# A nanobody against a cystatin-like domain, mutation by mutation

The target is a cystatin domain-containing protein from *Emiliania huxleyi*, and the binder is a nanobody. Residues are numbered sequentially along each chain shown.

Target sequence: MPGGLRSLDPADARLAEVVAEVYQTQALERATQASGRNGMLTSRPTVVEAASQVVAGTNYFVKLRLASGEYAHARIYDHFGSVTLTAVQVAKSEADPLKYF

Starting nanobody: QVQLVESGGGLVQAGGSLRLSCAASGFTISTYATRWYRQAPGKEREWVAAIRRVGGSTYYADSVKGRFTISRDNAKNTVYLQMNSLKPEDTAVYYCNVERNVGIGTGEEYWGQGTQVTVSA

In silico complex, binder last:
């Protein structure tokens, strides 16, 4: 069975690429808007904490500080170069623990 | 209407080179992540290489690193796989694949028909 969730350096280069994609394609902005949080991504979010899970590809779980100052947790799937934002939890705080979701 | 067409396969001696092409029609290839897969007779299809839609970063399976190079020519709407230092174990049908997501949990994926690569000892 693929391994469990493991801590990942927020500065990881591959993580930076997948986060940049969900920001640049506006997938993250649309997901926060769909959750009733508008105007959260006037600039690129900062990865504050991250974890990963090896599957057929990689699931990333990231704690993001958004341009608004609010935090969000995101699940991003990297399937051999194809990036999918699979879930977002909005209205988080810095102290909310990053968990599997 | 939407098509991916692979070409450039053939018979080559070990140590030789081939360049595969994956030409897209009916859509813009650079708006998708593009991958090459291969399948040898009696074996499962395996991933070989990928190029991301944003930023164009490239990734390779360990078995081909340093020998194969994926690249994209946006003007020709085509992705290439340059295969150098070919080995008999590279013998397979090579498939081009594109994928992008259009929403959370929703994606578009297309496959080509494949091109045969045969590497003789």
């Amino acid at each position: 069975m693929p391994g469990g969730l493991r801590s990942l350096d927020p500065a990881d280069a591959r993580l930076a690429e997948v986060v940049a994609e969900v920001y640049q394609t506006q997938a993250l902005e649309r997901a926060t808007q769909a959750s009733g949080r508008n105007g959260m991504l006037t600039s690129r979010p900062t990865v504050v904490e991250a974890a990963s899970q090896v599957v057929a590809g990689t699931n990333y779980f990231v704690k993001l500080r958004l341009a608004s100052g609010e935090y969000a947790h995101a699940r991003i799937y990297d399937h051999f170069g194809s990036v999918t934002l699979t879930a977002v939890q909005v209205a988080k705080s810095e102290a909310d623990p990053l968990k599997y979701f | 209407q939407v098509q991916l067409v692979e070409s450039g396969g053939g018979l080559v001696q070990a140590g030789g080179s081939l360049r595969l092409s994956c030409a897209a029609s009916g859509f813009t290839i650079s708006t998708y992540a593009t991958r090459w897969y291969r399948q040898a007779p009696g074996k499962e299809r395996e991933w070989v290489a990928a190029i991301r839609r944003v930023g164009g970063s490239t990734y390779y399976a360990d078995s081909v690193k340093g020998r194969f190079t994926i690249s994209r020519d946006n003007a020709k709407n085509t992705v290439y796989l340059q295969m150098n230092s070919l080995k008999p174990e590279d013998t397979a049908v090579y498939y081009c694949n594109v994928e992008r997501n259009v929403g959370i949990g929703t994606g578009e994926e297309y496959w080509g028909q494949g091109t045969q690569v045969t590497v003789s000892a």

The structures here are computed, and each verdict comes from predicted interface scores, not from measured affinities.

## CDR2 and the CDR3 loop

The first variant is A50Y + V54L + R100S. In the starting design, Val54 in CDR2 packs against target Glu21 and Gln24, while Ala50 (CDR2) and Arg100 (CDR3) only graze Phe80 and Ser82. Predicted affinity decreases, so the starting design remains the best design so far. The model finds no reliable placement for the variant, and its contacts are unknown. The bulk of Tyr50 may be hard to fit near Phe80, but the three mutations can't be separated.

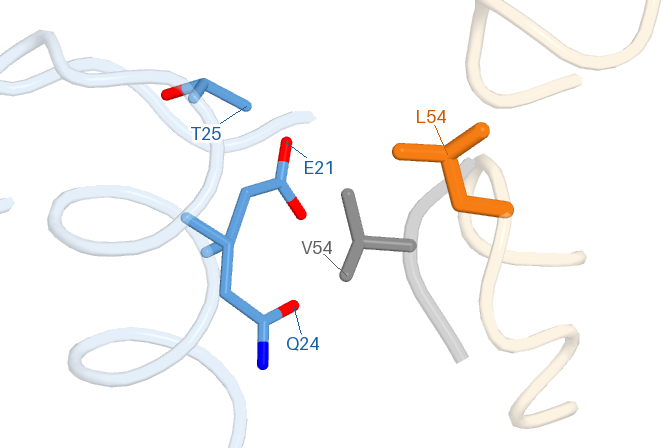
V54L laid onto the earlier design's pose, near target Glu21, Gln24 and Thr25; the old side chain is gray, the new one orange and the target blue. These views use one predicted model apiece and draw its polar contacts as dashes; only those that persist from model to model count as bonds in the text.

Next comes Y59W + R100E + G105D. Tyr59 in CDR2 packs on target Arg14 and hydrogen-bonds to Glu17; Arg100 is peripheral, and Gly105 in CDR3 has no steady contact. This variant also falls below the starting design in predicted affinity. Its placement is uncertain. Two new acidic residues in CDR3 may sit poorly near a target surface that includes Glu21, though nothing here isolates them from Trp59.

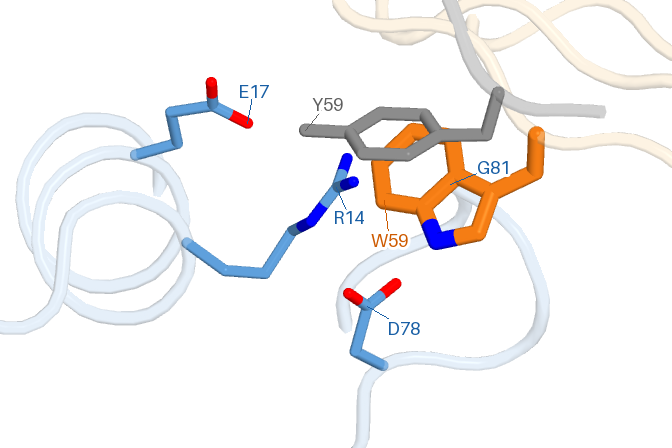
Y59W with target Arg14, Glu17, Asp78 and Gly81.

## Arg35 and Arg52 at the centre

A33L + R35E + R53F changes two CDR1 residues and one in CDR2. Ala33 packs on target Ser82, the Arg35 side chain hydrogen-bonds to the backbone of His79 and Phe80, and Arg53 lies loosely beside Glu21 and Thr25. The result is a decrease in predicted affinity, and none of the three is kept. No dependable contacts emerge. Glu35 reverses the charge of a residue that was hydrogen-bonding to the target, a plausible part of the loss.

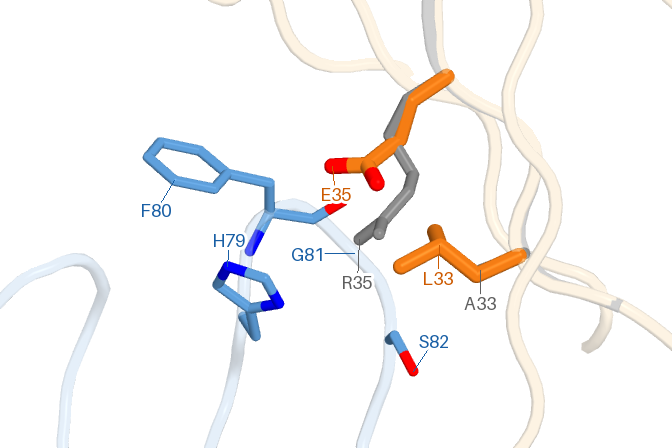
R35E and A33L laid onto the earlier design's pose, with target His79, Phe80, Gly81 and Ser82.

R52E + E99D is a test of charge and length. Arg52 in CDR2 forms salt bridges with target Glu17 and Asp78 and packs on Gly81, despite having the like-charged Arg14 close by. Glu99 in CDR3 hydrogen-bonds to His79 and packs on Ser82. Predicted affinity decreases, and the starting design stands. The likely reason is that Glu52 puts a negative charge where the target already has two.

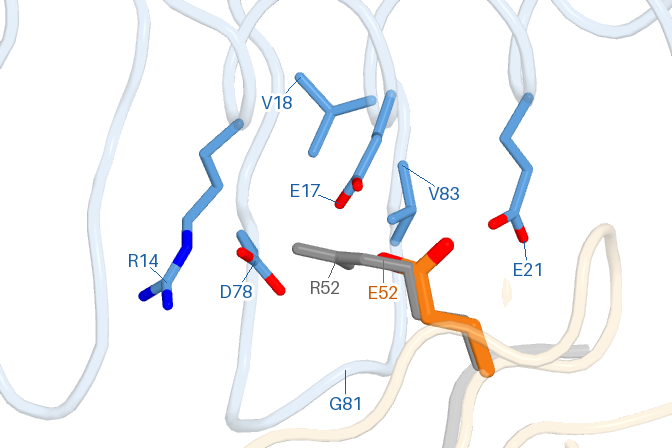
R52E laid onto the earlier design's pose, with target Arg14, Glu17, Val18, Glu21, Asp78, Gly81 and Val83.

R35N + R52L + S57N alters both central arginines, along with Ser57, a CDR2 residue that hydrogen-bonds to target Glu17. Once more, predicted affinity drops relative to the starting design. The variant's own contacts can't be read with confidence. Leu52 can't form a salt bridge with Glu17 or Asp78, which probably matters, although Asn35 and Asn57 may contribute.

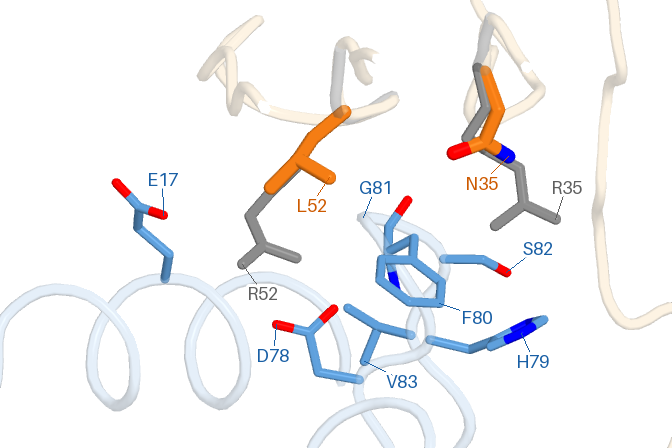
R52L and R35N laid onto the earlier design's pose, with target Glu17, Asp78, His79, Phe80, Gly81, Ser82 and Val83.

R35P + R53Y revisits Arg35, with its hydrogen bonds to the target backbone at His79 and Phe80, and Arg53, at the edge near Glu21 and Thr25. The variant is predicted to bind less well, and the starting design is retained. How it would sit is unclear. Proline has no polar side chain to replace the hydrogen bonds of Arg35, which may explain some of the decrease.

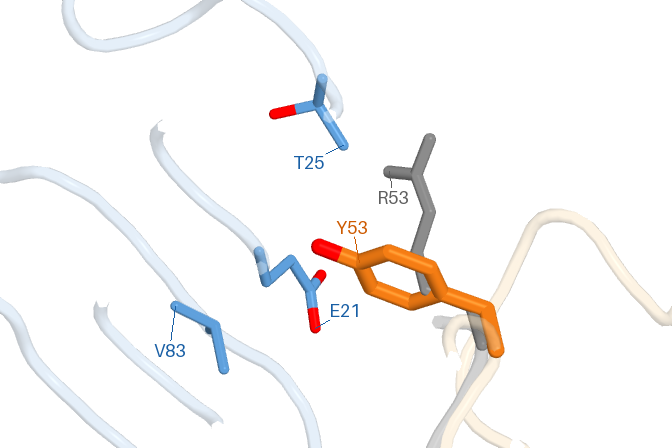
R53Y laid onto the earlier design's pose, with target Glu21, Thr25 and Val83.

## CDR2 and its CDR1 neighbours

A50K + S57V + Y59L sits wholly in CDR2. Ala50 lightly touches target Phe80, Ser57 hydrogen-bonds to Glu17, and Tyr59 both packs on Arg14 and hydrogen-bonds to Glu17. Predicted affinity decreases, and all three mutations are dropped. No trustworthy new contacts are available. Val57 and Leu59 have nonpolar side chains that can't hydrogen-bond to Glu17, a reasonable but unproven cause.

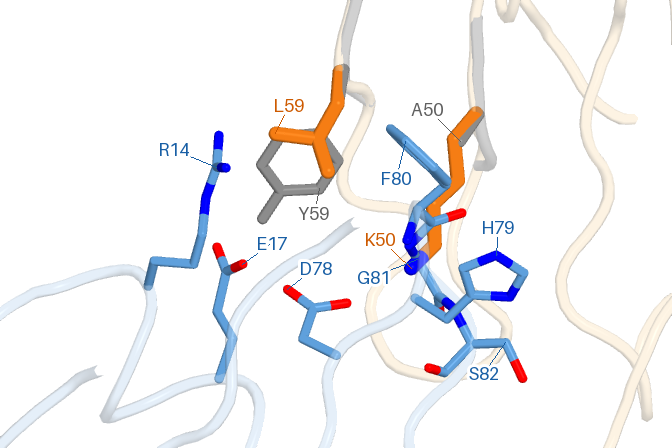
Y59L and A50K laid onto the earlier design's pose, with target Arg14, Glu17, Asp78, His79, Phe80, Gly81 and Ser82.

In R35G + R53Y + G105L, Arg35 again starts from its hydrogen bonds to the backbone of target His79 and Phe80, Arg53 from slight contact with Glu21 and Thr25, and Gly105 from no steady contact. Compared with the starting design, predicted affinity goes down. The placement isn't resolved. Glycine removes the whole side chain of Arg35, so losing its hydrogen bonds is a likely factor.

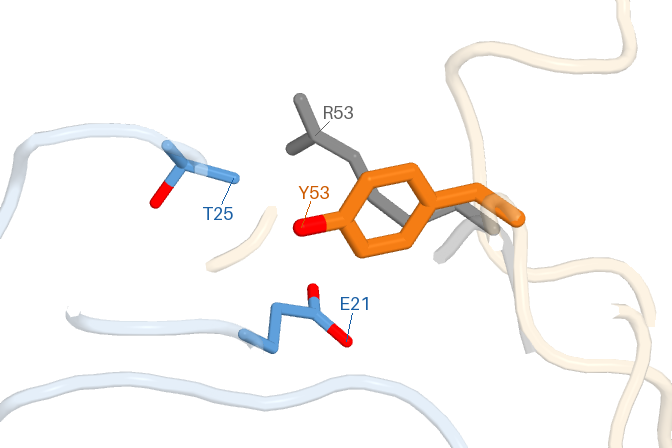
R53Y laid onto the earlier design's pose, with target Glu21 and Thr25.

R35Q + V54N pairs the same Arg35 with Val54, which packs on target Glu21 and Gln24. Here too, predicted affinity decreases, leaving the starting design in place. Gln35 is polar but shorter than arginine and uncharged, so it may not reach the same partners. Asn54 could also be at fault, and the uncertain model doesn't say which.

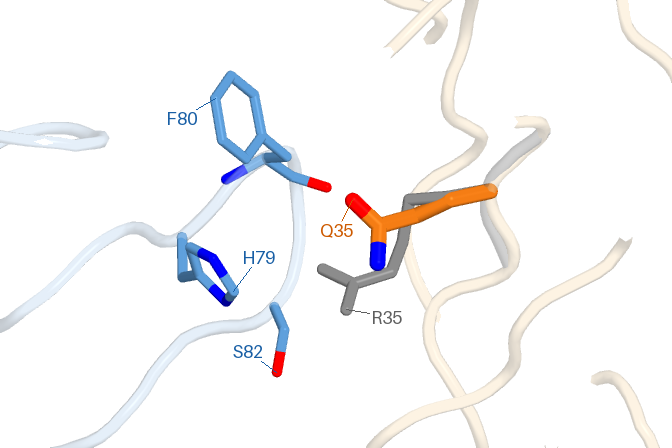
R35Q laid onto the earlier design's pose, with target His79, Phe80 and Ser82.

A33T + S57H changes Ala33, which packs on target Ser82, and Ser57, which hydrogen-bonds to Glu17. The variant loses predicted affinity, and neither mutation is carried forward. With no settled contacts to inspect, the cause stays open; the larger His57 may simply crowd the space that serine occupied.

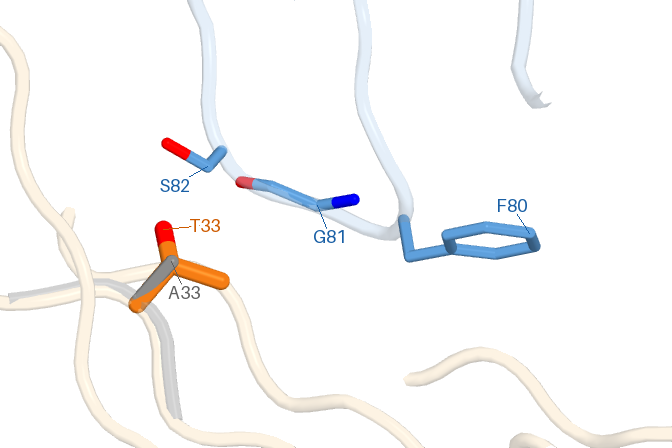
A33T laid onto the earlier design's pose, with target Phe80, Gly81 and Ser82.

## Positions 59 and 105, and the tip of CDR2

Y59W + G105N starts from Tyr59, which packs on target Arg14 and hydrogen-bonds to Glu17, and from Gly105, which has no steady contact. Predicted affinity increases, and the pair becomes the best design so far.

The pose shifts. Trp59 now packs on Arg14, Phe80 and Gly81. Asn105 pairs backbone to backbone with Leu85, while its side chain hydrogen-bonds to the backbone of Thr86 and packs on that residue. Elsewhere, Arg52 packs on Glu17, Arg53 hydrogen-bonds to Gln24, and Val54 packs on Ala20. In exchange, Ala33 loses its packing on Ser82, and Arg35 and Glu99 lose their hydrogen bonds at His79. The broad aromatic surface of Trp59 probably helps against Phe80, but the two mutations share the credit.

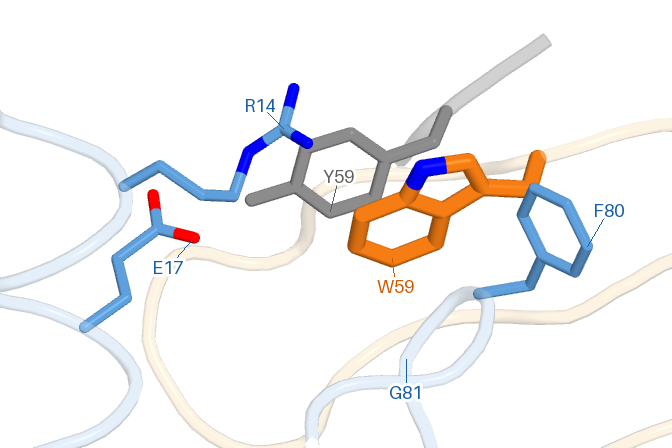
Y59W with target Arg14, Glu17, Phe80 and Gly81.

R53G + S57A + N101W is built on that design. Arg53 now has a salt bridge with target Glu21 and a hydrogen bond to Gln24, and Ser57 hydrogen-bonds to Glu17. Asn101 in CDR3 packs on Thr84 and Leu85, with a side-chain hydrogen bond to the backbone of Leu85 and a hydrogen bond from its own backbone to Thr25. Predicted affinity decreases sharply, so the Trp59 and Asn105 design is kept. Gly53 and Ala57 both give up polar side chains facing acidic residues, which may account for part of the fall.

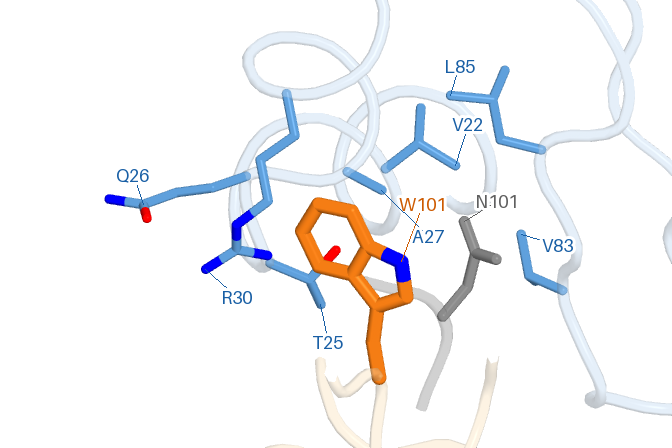
N101W laid onto the earlier design's pose, with target Val22, Thr25, Gln26, Ala27, Arg30, Val83 and Leu85.

A33P + R53S touches Ala33, now only brushing target Gly81, and Arg53, with its Glu21 salt bridge and Gln24 hydrogen bond. There is a large decrease in predicted affinity, and both mutations are discarded. Ser53 is too short and carries no charge to replace the salt bridge, a likely contributor alongside whatever Pro33 does to CDR1.

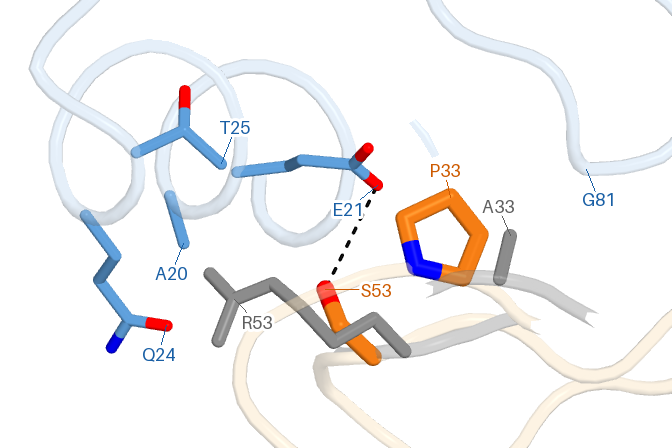
R53S and A33P with target Ala20, Glu21, Gln24, Thr25 and Gly81.

R53Y + W59Y + N105G alters Arg53, bound to target Glu21 and Gln24; Trp59, packed on Arg14, Phe80 and Gly81; and Asn105, bonded to Leu85 and Thr86. Predicted affinity falls by a wide margin, and the best design so far holds. Two of these mutations restore the starting residues, so a loss is consistent with the earlier gain from Trp59 and Asn105. Tyr53 also removes a positive charge.

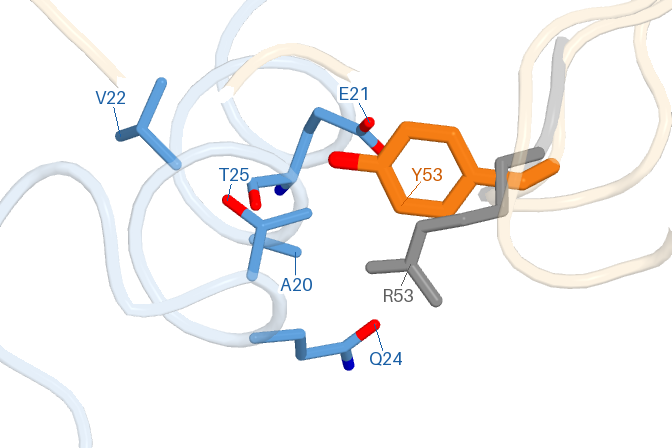
R53Y laid onto the earlier design's pose, with target Ala20, Glu21, Val22, Gln24 and Thr25.

## Arg52 and the helix edge

R52Y + S57G + R100W begins with Arg52 in salt bridges with target Glu17 and Asp78, Ser57 hydrogen-bonded to Glu17, and Arg100 packed on Thr25. The predicted affinity is much lower, and nothing is carried forward. Tyr52 is large and polar but uncharged, so both salt bridges would be lost, the likeliest single problem among three changes.

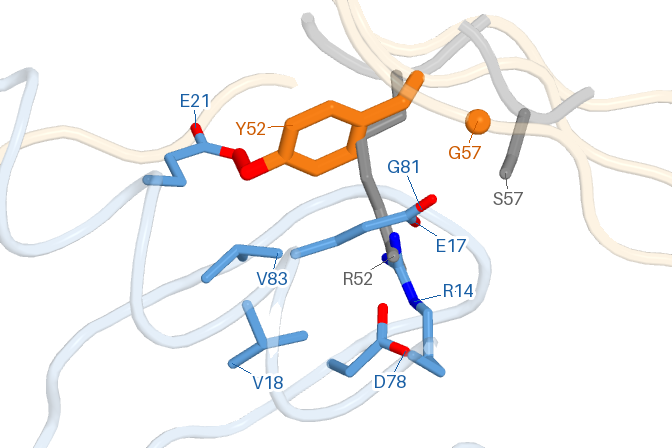
R52Y and S57G with target Arg14, Glu17, Val18, Glu21, Asp78, Gly81 and Val83.

R52Y + W59L + V102W repeats the change at Arg52 and adds Trp59, which packs on target Arg14, Phe80 and Gly81, and Val102 in CDR3, whose backbone hydrogen-bonds to Arg30. Predicted affinity again decreases strongly. Leu59 has no aromatic ring to set against Phe80, though its share of the loss can't be measured here.

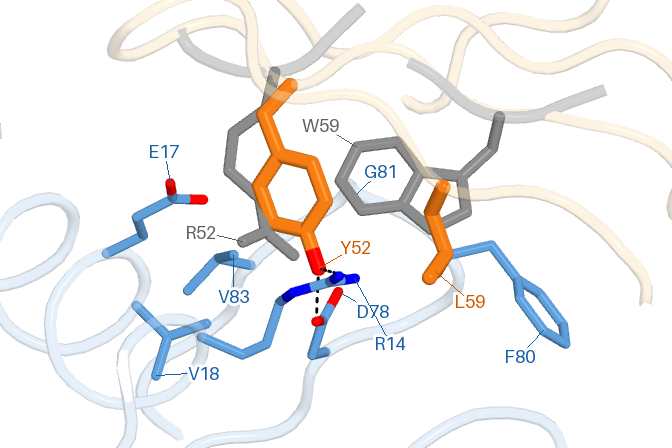
R52Y and W59L with target Arg14, Glu17, Val18, Asp78, Phe80, Gly81 and Val83.

## Where CDR1 meets CDR3

A33N + E99Q + G107T changes Ala33, lightly touching target Gly81; Glu99, hydrogen-bonded to Ser82; and Gly107, a CDR3 residue without steady contact. Predicted affinity increases, and all three mutations join the best design so far.

Asn33 hydrogen-bonds to Glu21 and to the backbone of Gly81, and packs on Gly81. Gln99 packs on Ser82 and hydrogen-bonds to the backbone of Val83, while Thr107 makes only slight contact with Val83 and Thr84. Arg52 gains packing on Val83, and the backbone of Asn101 a hydrogen bond to Glu21; Arg53 loses its salt bridge. The new polar contacts of Asn33 and Gln99 offer a plausible reason.

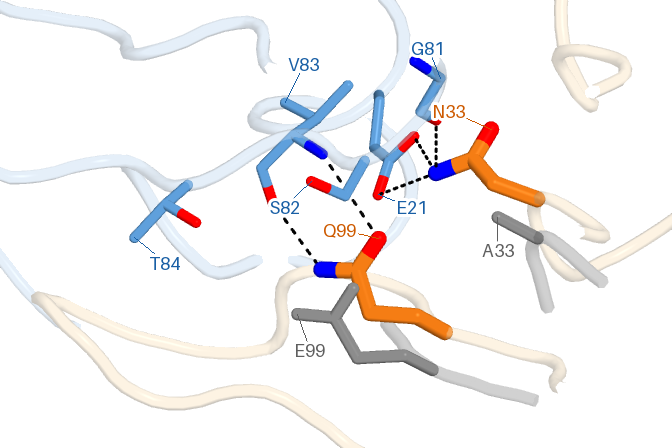
E99Q and A33N with target Glu21, Gly81, Ser82, Val83 and Thr84.

N33F + R53W + R100V replaces Asn33, with its hydrogen bonds to target Glu21 and Gly81; Arg53, packed on Glu21 and hydrogen-bonded to Gln24; and the peripheral Arg100. A steep drop in predicted affinity follows, and the previous design is kept. Phe33 can't make the hydrogen bonds of asparagine, which may be one cause among several.

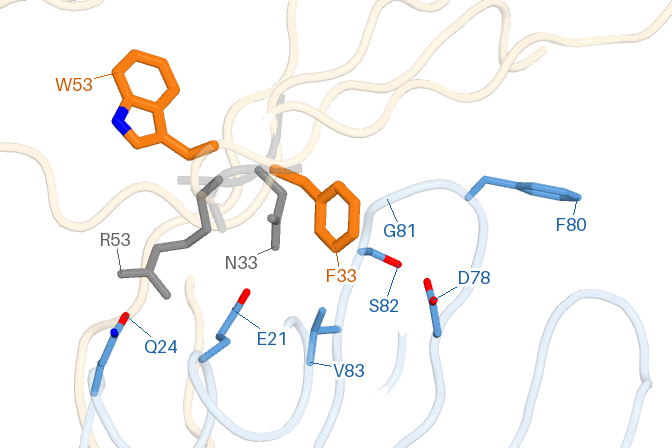
N33F and R53W laid onto the earlier design's pose, with target Glu21, Gln24, Asp78, Phe80, Gly81, Ser82 and Val83.

T34A + V54L + I104V involves Thr34 in CDR1, with no steady contact; Val54, packed on target Glu17 and Ala20; and Ile104 in CDR3, packed on Ala31, Leu85, Thr86, Ala87 and Val88. Predicted affinity increases, and the trio is adopted.

Val104 keeps only Ala31 and Leu85, Leu54 just brushes Gln24, and Ala34 still has no steady contact. The backbone of Ser57 gains a hydrogen bond to Glu17, and Gln99 one to Ser82, while Arg52 loses its packing on Val83. With direct packing reduced, the contacts don't clearly explain the gain.

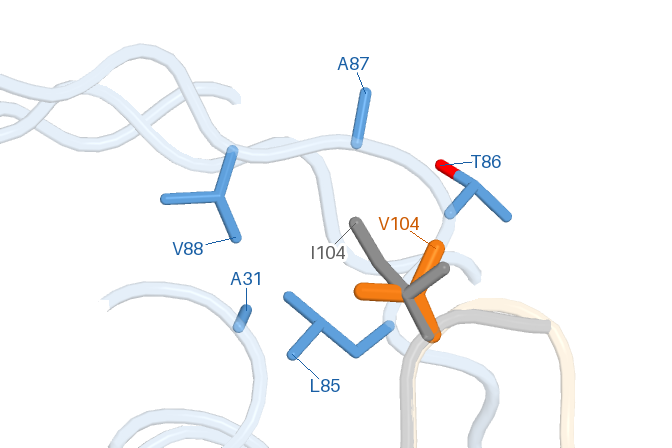
I104V with target Ala31, Leu85, Thr86, Ala87 and Val88.

## The complete interface

This last variant is the overall best, with a predicted affinity far above that of the starting design. Its modelled interface is only moderately confident.

Final nanobody: QVQLVESGGGLVQAGGSLRLSCAASGFTISTYNARWYRQAPGKEREWVAAIRRLGGSTWYADSVKGRFTISRDNAKNTVYLQMNSLKPEDTAVYYCNVQRNVGVNTTEEYWGQGTQVTVSA

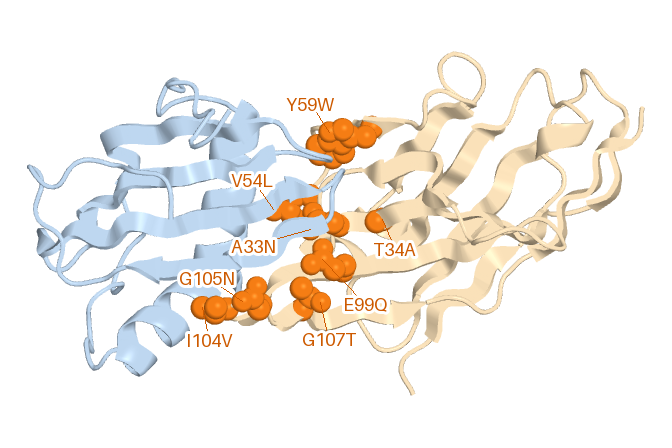
The whole final complex, with the target pale blue, the binder pale orange and the side chains that differ from the start as orange spheres.

## What this target wants from a binder

The predictions favor positive charge facing the target's acidic patch. Arg52 bridges Glu17 and Asp78, and Arg53 bridges Glu21 and bonds to Gln24. Every variant that replaces either one loses predicted affinity, whether the new residue is acidic, nonpolar or aromatic, though always with other mutations present. Arg35 follows the same pattern, and in the final model it hydrogen-bonds to Ser82. Small, polar Ser57 beside Glu17 is also best left alone.

Around Phe80 and Gly81, the predictions favor aromatic surface: Trp59, alongside the unchanged framework Trp47. Trp59 appears in a losing variant with Glu100 and Asp105 and in a winning one with Asn105, so its neighbours matter. Leucine at 59 appears only in losing variants.

Along the strand from Ser82 to Thr86, polar side chains suit positions 33, 99 and 105. Asparagine at 33 and 105 and glutamine at 99 arrive in winning combinations, while leucine, threonine, proline and phenylalanine at 33, and aspartate and leucine at 105, come only with losses. Asn101 is worth keeping, and a modest nonpolar residue at 104 is enough to cover Ala31 and Leu85.

The predictions advise against acidic residues at 35 and 52, and give no support to tryptophan at 100, 101 or 102. Leucine at 54 has both lost and won in different company, so it carries no firm lesson. Because no mutation was tried alone, all of these preferences remain provisional.